# A minibinder against a bacterial metallopeptidase domain

This site posed a problem of mixed chemistry. On the target, a bacterial metallopeptidase domain-containing protein, leucine and valine side chains lay among acidic and basic residues, beside a loop with accessible backbone. A binder had to cover the nonpolar surface without stranding the polar groups around it.

Target sequence: MAPPVDPPAFVNIGGKRIPVVVVDAMPGRLAEYDPEKRKIKILRELLQDKQVFRDTLVHEVIHCALDLAGISFNTSGVLSEKIEEQVVTAVETLAAPAIIRVWRI

Starting binder, a 75-residue helical design: SYKYDIEEAVLELKAELGLTPSEFLALYRRLKSQARELAASLASSDDRLSPDERDRAVRKFIQRFVEKVRAAANQ

Backbone model:
Amino acid sequence: MAPPVDPPAFVNIGGKRIPVVVVDAMPGRLAEYDPEKRKIKILRELLQDKQVFRDTLVHEVIHCALDLAGISFNTSGVLSEKIEEQVVTAVETLAAPAIIRVWRI
Amino acid sequence: SYKYDIEEAVLELKAELGLTPSEFLALYRRLKSQARELAASLASSDDRLSPDERDRAVRKFIQRFVEKVRAAANQ
């Protein structure tokens, strides 16, 4: 059995330190970005699976980026909630692995 | 978006069945993978289902997946 992930206390997004808070429970979600408090919450169970943790954290990081850019559903309504989730999911699943690889060049 | 249907389903099953973290995560990975495979298959279909029709089909799959897990747990 692999050891649990040691999560970062924060992530730097757009020059801001965004806290990553591990929680024991959250209704209907494995993680979420809170735009009012500018923090990411992640369910404790996800620390048991490095790939699930990373994919989930990336998803919330993208939500945070859209919030900081002022186009998130929660900040300006430029994106609808439905479209925002589609964009974040597309970036997470299709682009993020490529971006990480390119960044390592 | 069926992503949240997946998350709601596995959290509900975790609570209902008392799943360990390992069981919960394995279930999440399996459902997520199968839902994505179905979504991809529907998108490449010659029938050209609308995005809403594809989403509805994946949501029905998630519901049936939950029912199968419940049925297996009750045996």

Every structure and binding outcome here was computed, and none was measured. Each variant was built on the best design so far, called the reference, and compared with it.

## Helix 1 and the target loop

Per the model, Glu7Met with Arg36Tyr probably impaired recognition of the target severely. Binder Glu7 had hydrogen-bonded to the backbone of target Leu30. Methionine lay against target Arg29 and Leu30 but lost that bond, a plausible cost. In helix 2, Tyr36 settled on target Thr89 and Thr93, where arginine had only grazed the surface. The two effects could not be separated.

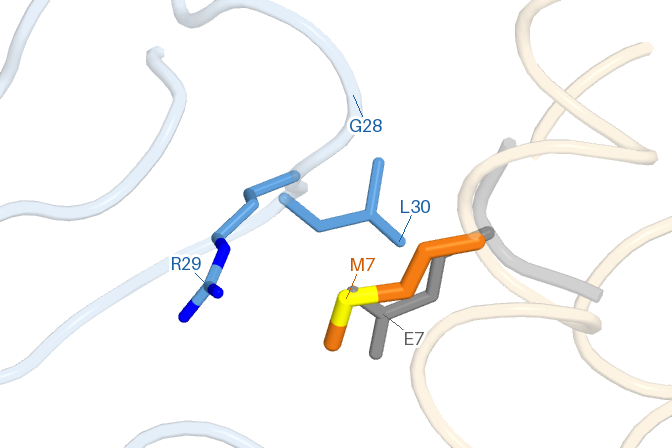
Glu7Met beside target Gly28, Arg29 and Leu30, with the old side chain gray, the new one orange and target residues blue. The close-ups each come from a single predicted structure, whose polar contacts are dashed; only those that persist from model to model count as bonds in the text.

The Glu7Leu and Leu11Trp variant showed much poorer predicted binding. The model could not place it reliably, so its contacts were unknown. Leucine lacked a polar group for the backbone bond, and tryptophan may have been too bulky where binder Leu11 had rested on target Gly28, Arg29 and Leu30.

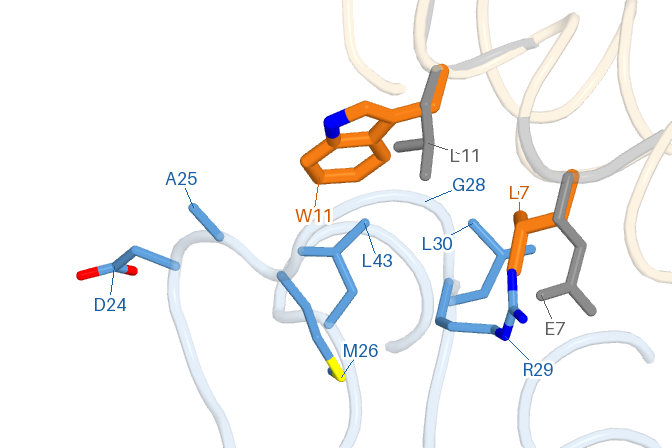
Leu11Trp and Glu7Leu laid onto the earlier design's pose, near target Met26, Gly28, Arg29, Leu30 and Leu43.

Pairing Glu8Asp with Leu11His brought a computed loss in affinity. The shorter Asp8 gave up the salt bridge to target Arg29 and only brushed Gly28. His11 hydrogen-bonded to the backbone of target Met26 and Arg29 but left Leu30. The new bonds apparently did not repay the lost charge pair and nonpolar contact.

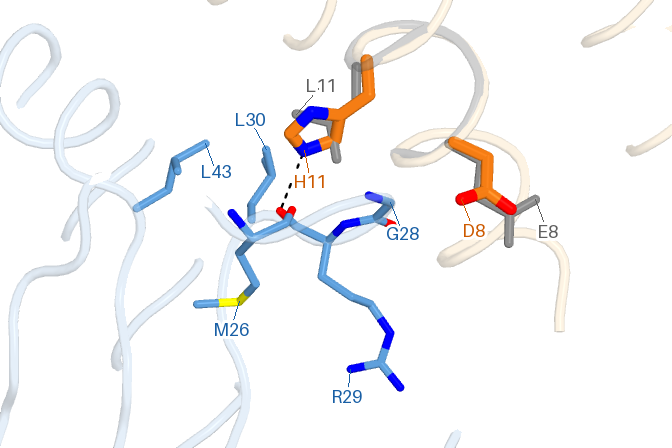
Leu11His and Glu8Asp beside target Met26, Gly28, Arg29 and Leu30.

## Around target Glu45, Asp49 and Lys82

Phe24His with Asp52Met was predicted to impair recognition greatly. Phe24, in binder helix 2, had covered target Leu30, Leu43 and Glu45, whereas histidine offered only a hydrogen bond to Glu45. In helix 3, Met52 abandoned the salt bridge to target Lys82 and found no lasting partner. Either loss could have mattered.

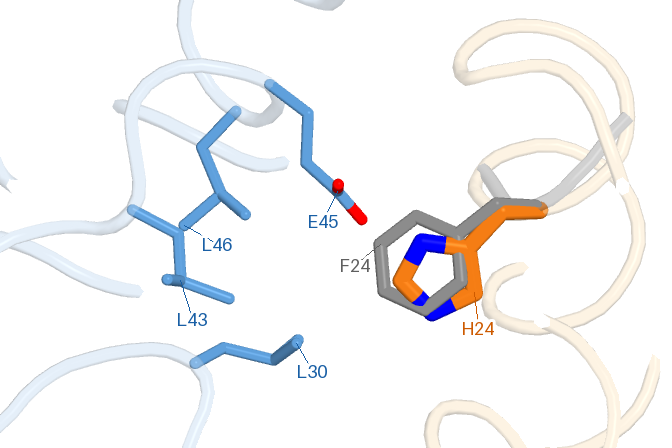
Phe24His among target Leu30, Leu43, Glu45 and Leu46.

The Lys14Phe and Asp52Asn variant showed far weaker modelled binding. No dependable pose emerged. Both mutations removed a charge that had been paired in the reference, binder Lys14 with target Glu45 and binder Asp52 with target Lys82, which may explain the result.

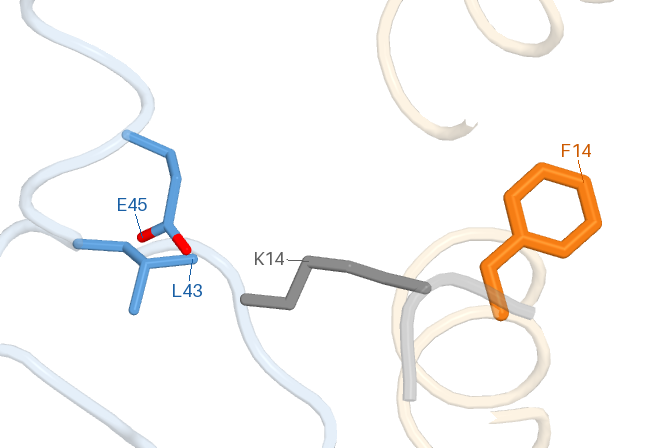
Lys14Phe laid onto the earlier design's pose, beside target Leu43 and Glu45.

Arg29Lys with Asp47Pro, assessed against the target, gave a predicted gain in affinity and became the reference. Like arginine, binder Lys29 paired with target Asp49 and lay on Val52. Pro47 made no steady target contact, though proline may have stiffened its loop. Elsewhere, binder Arg36 gained a salt bridge to target Glu92, and binder Ser1 met Glu85. Contacts at the mutated positions did not explain the gain.

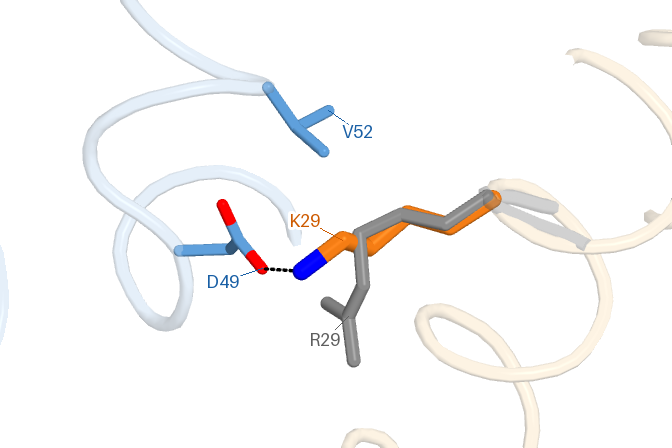
Arg29Lys beside target Asp49 and Val52.

## Helix 1 between target His59, Glu85 and Leu43

Per the model, Tyr4Met with Leu11Met probably weakened recognition. Binder Tyr4 had rested on target Arg29 and Glu85 and hydrogen-bonded to the latter. Methionine, with neither ring nor hydroxyl, merely skimmed Arg29 and Glu81. Met11 reached target Leu43 but let go of Arg29, so both mutations loosened contact with that arginine.

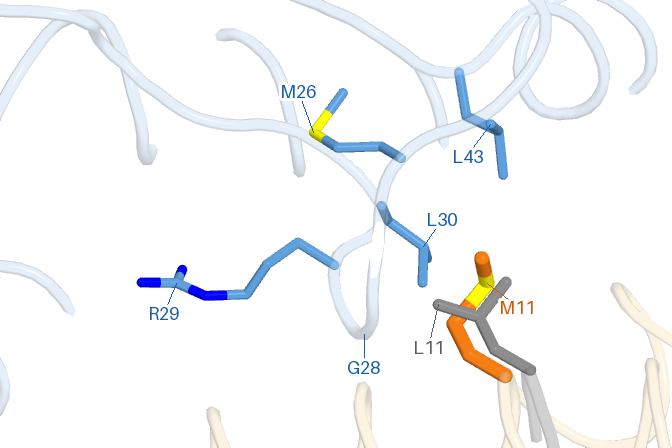
Leu11Met beside target Gly28, Arg29, Leu30 and Leu43.

The Ser1Ala and Leu11Phe variant showed much poorer computed binding. Ala1 touched target Glu85 as serine had. Phe11 kept leucine's partners and added target Leu43, but other contacts disappeared: binder Glu8 with target Gly28, Phe24 with Glu45, and Leu25 with Leu46. The larger ring may have wedged the binder out of position.

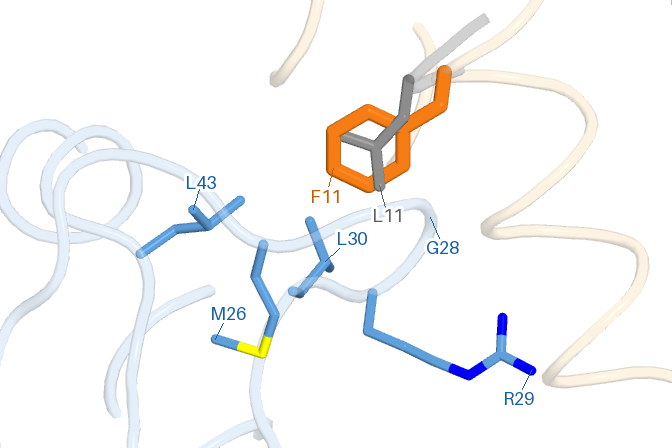
Leu11Phe beside target Gly28, Arg29, Leu30 and Leu43.

For Lys3Phe with Glu7Asp, the prediction was a loss in affinity. Binder Lys3 had lain against target His59, while phenylalanine moved to Glu85, whose charge it could not complement. Asp7 preserved the backbone bond to target Leu30 and also touched Arg29. Keeping that bond was therefore not enough in this pairing.

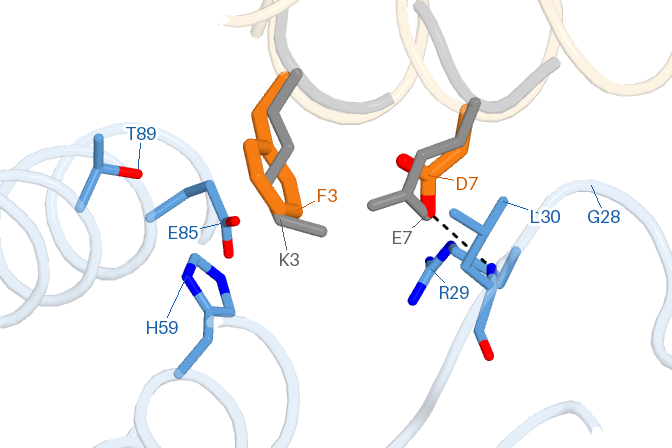
Glu7Asp and Lys3Phe near target Arg29, Leu30, His59 and Glu85.

Lys3Arg with Glu7Gln probably enhanced recognition, according to the model, and both were carried forward. Binder Arg3 stayed on target His59, hydrogen-bonded to it and formed a salt bridge with Glu85, although binder Ser1 left that glutamate. Gln7 held the Leu30 backbone bond without carrying a charge. Arginine's broad guanidinium group suited the spot between histidine and acid, but its share of the gain was not isolated.

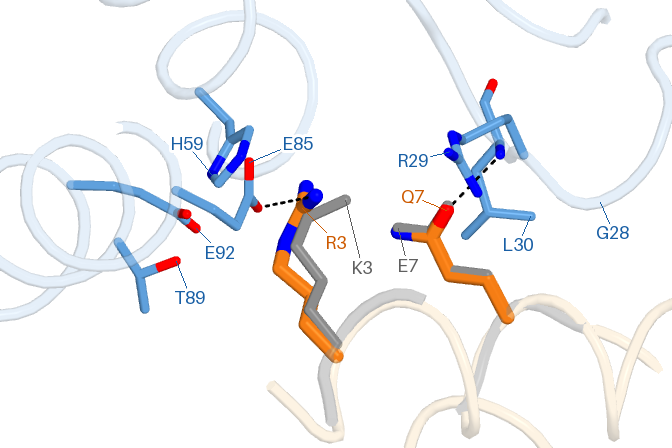
Lys3Arg and Glu7Gln near target Arg29, Leu30, His59 and Glu85.

The Leu11Phe and Arg54Ile variant showed poorer predicted binding. Binder position 54, in helix 3, had no stable target contact with either side chain. Phe11 again reached target Leu43, and the same contacts of binder Glu8, Phe24 and Leu25 vanished. A new salt bridge from binder Lys32 to target Glu92 did not make up the difference.

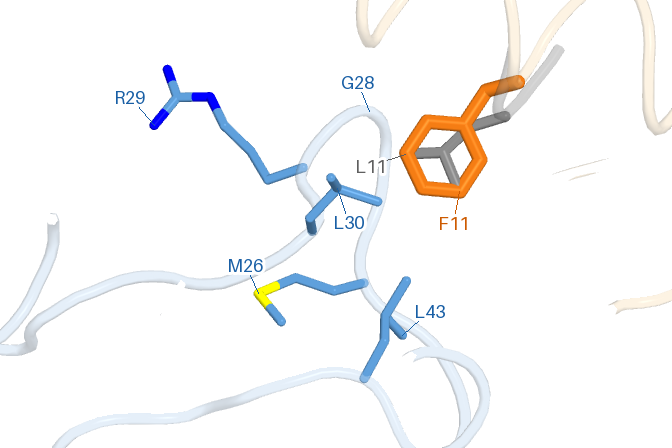
Leu11Phe with target Gly28, Arg29, Leu30 and Leu43.

Combining Glu8Asp and Leu11Phe gave a modelled loss in affinity. This time binder Asp8 did pair with target Arg29, in place of glutamate's contact with Gly28, so the shorter acid could reach. Phe11 added target Leu43 as before, while binder Phe24 and Leu25 again lost target Glu45 and Leu46, respectively.

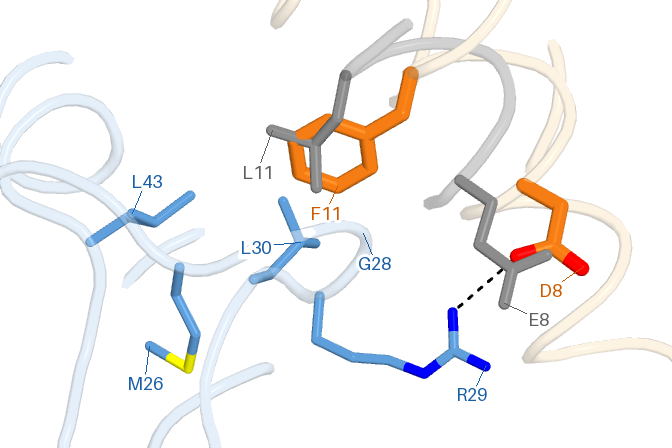
Leu11Phe and Glu8Asp beside target Gly28, Arg29, Leu30 and Leu43.

Per the model, Leu11Phe with Pro21Ala probably impaired recognition. Ala21, in binder helix 2, retained proline's contact with target Glu45. Phe11 came with the familiar losses at binder Glu8, Phe24 and Leu25, and the Lys32 salt bridge to target Glu92 reappeared. A similar pattern with different partner mutations pointed to the phenylalanine as the likely cause.

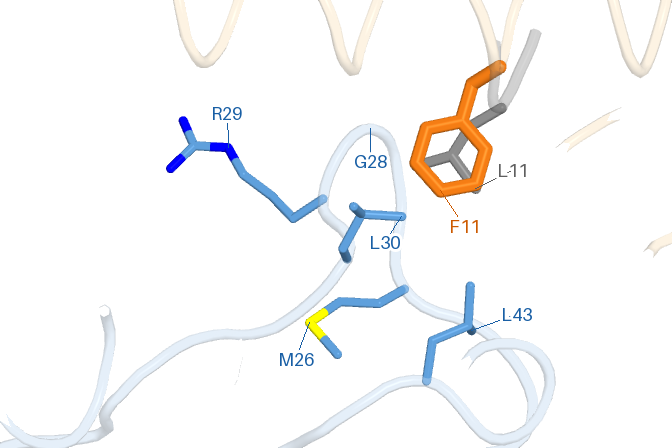
Leu11Phe against target Gly28, Arg29, Leu30 and Leu43.

## Helix 2 along target Glu45 to Val52

The Tyr4Gln and Leu25Tyr variant showed far poorer predicted binding. Its placement was too uncertain to read contacts from. Glutamine removed the ring that had lain on target Arg29 and Glu85, and tyrosine may have crowded the spot where binder Leu25 had met target Leu46 and Gln48.

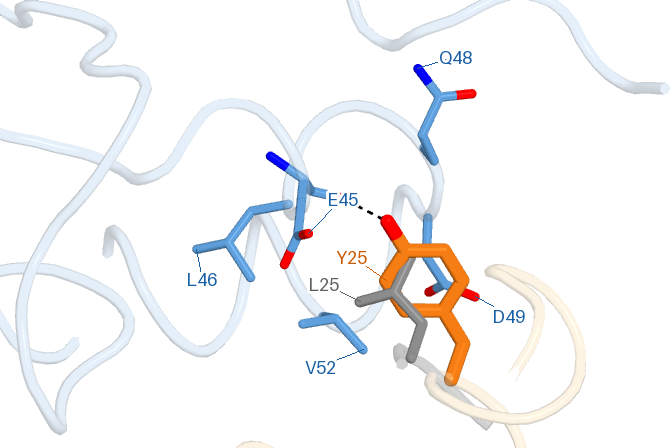
Leu25Tyr near target Glu45, Leu46, Gln48, Asp49 and Val52.

Pro21Ala with Gln63Arg produced essentially no change in computed affinity, and the reference was kept. Binder Ala21 still touched target Glu45, position 63 in helix 3 stayed clear of the target, and binder Phe24 picked up target Leu43. Alanine thus seemed tolerable at position 21, strengthening the case against Phe11 in the earlier pairing.

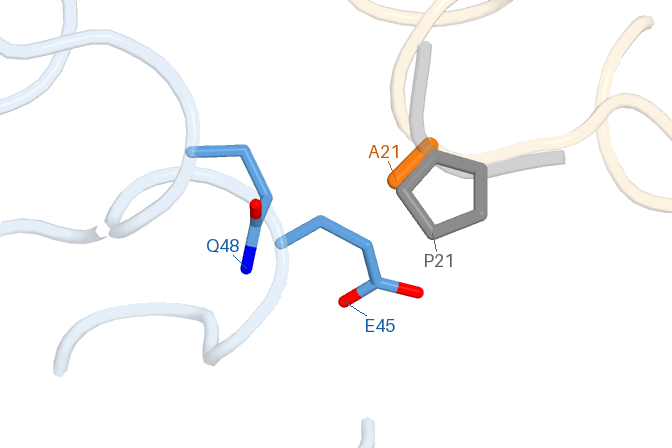
Pro21Ala beside target Glu45 and Gln48.

Phe24Trp with Pro51Arg was predicted to enhance recognition, and both were kept. Binder Trp24 maintained the contacts with target Leu30 and Glu45, extended to Leu46 and hydrogen-bonded to Glu45. Its indole supplied a donor, as histidine had, but also a broad nonpolar face. Binder Pro21 gained target Gln48, while Leu25 lost Leu46 and Gln48. Arg51, in helix 3, scarcely reached target Gln86, so tryptophan was the likelier contributor, though it was not tested alone.

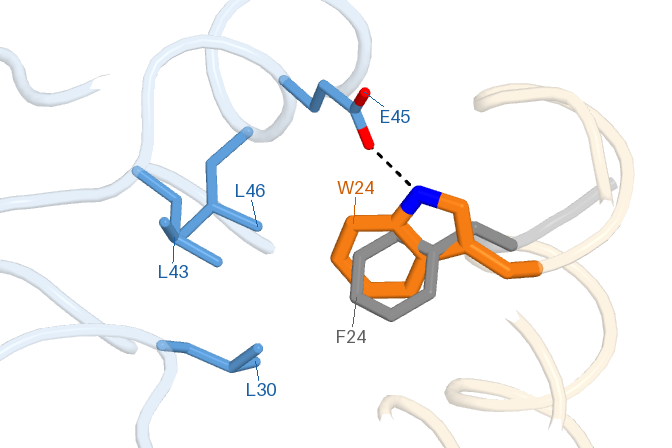
Phe24Trp among target Leu30, Leu43, Glu45 and Leu46.

## The whole interface

The best design carried Lys3Arg, Glu7Gln, Phe24Trp, Arg29Lys, Asp47Pro and Pro51Arg. It was predicted to bind far better than the starting design, with a confidently modelled interface.

Final sequence: SYRYDIQEAVLELKAELGLTPSEWLALYKRLKSQARELAASLASSDPRLSRDERDRAVRKFIQRFVEKVRAAANQ

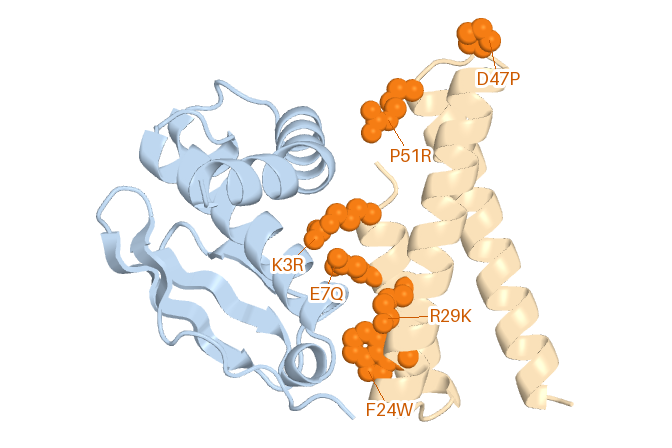
The final complex, with the target pale blue, the binder pale orange and side chains that differ from the start as orange spheres.

In helix 1, the predictions favored arginine at binder position 3 for target His59 and Glu85, tyrosine at 4 for Arg29 and Glu85, and a polar side chain such as glutamine at 7 for the Leu30 backbone. Leucine at 11 suited the target loop better than any replacement tried.

In helix 2, they favored tryptophan at 24, covering target Leu30 and Leu46 while bonding to Glu45, with Leu25 and the unvaried Tyr28 on target Val52. Salt bridges framed this patch: binder Glu8 to target Arg29, Lys14 to Glu45, Lys29 to Asp49, Lys32 to Asp55 and Asp52 to Lys82.

The predictions argued most consistently against aromatic bulk at binder position 11. They also disfavored nonpolar residues at 7, losing the ring at 4, histidine at 24 and removing the charges at 14 and 52, though all of this evidence came from paired mutations.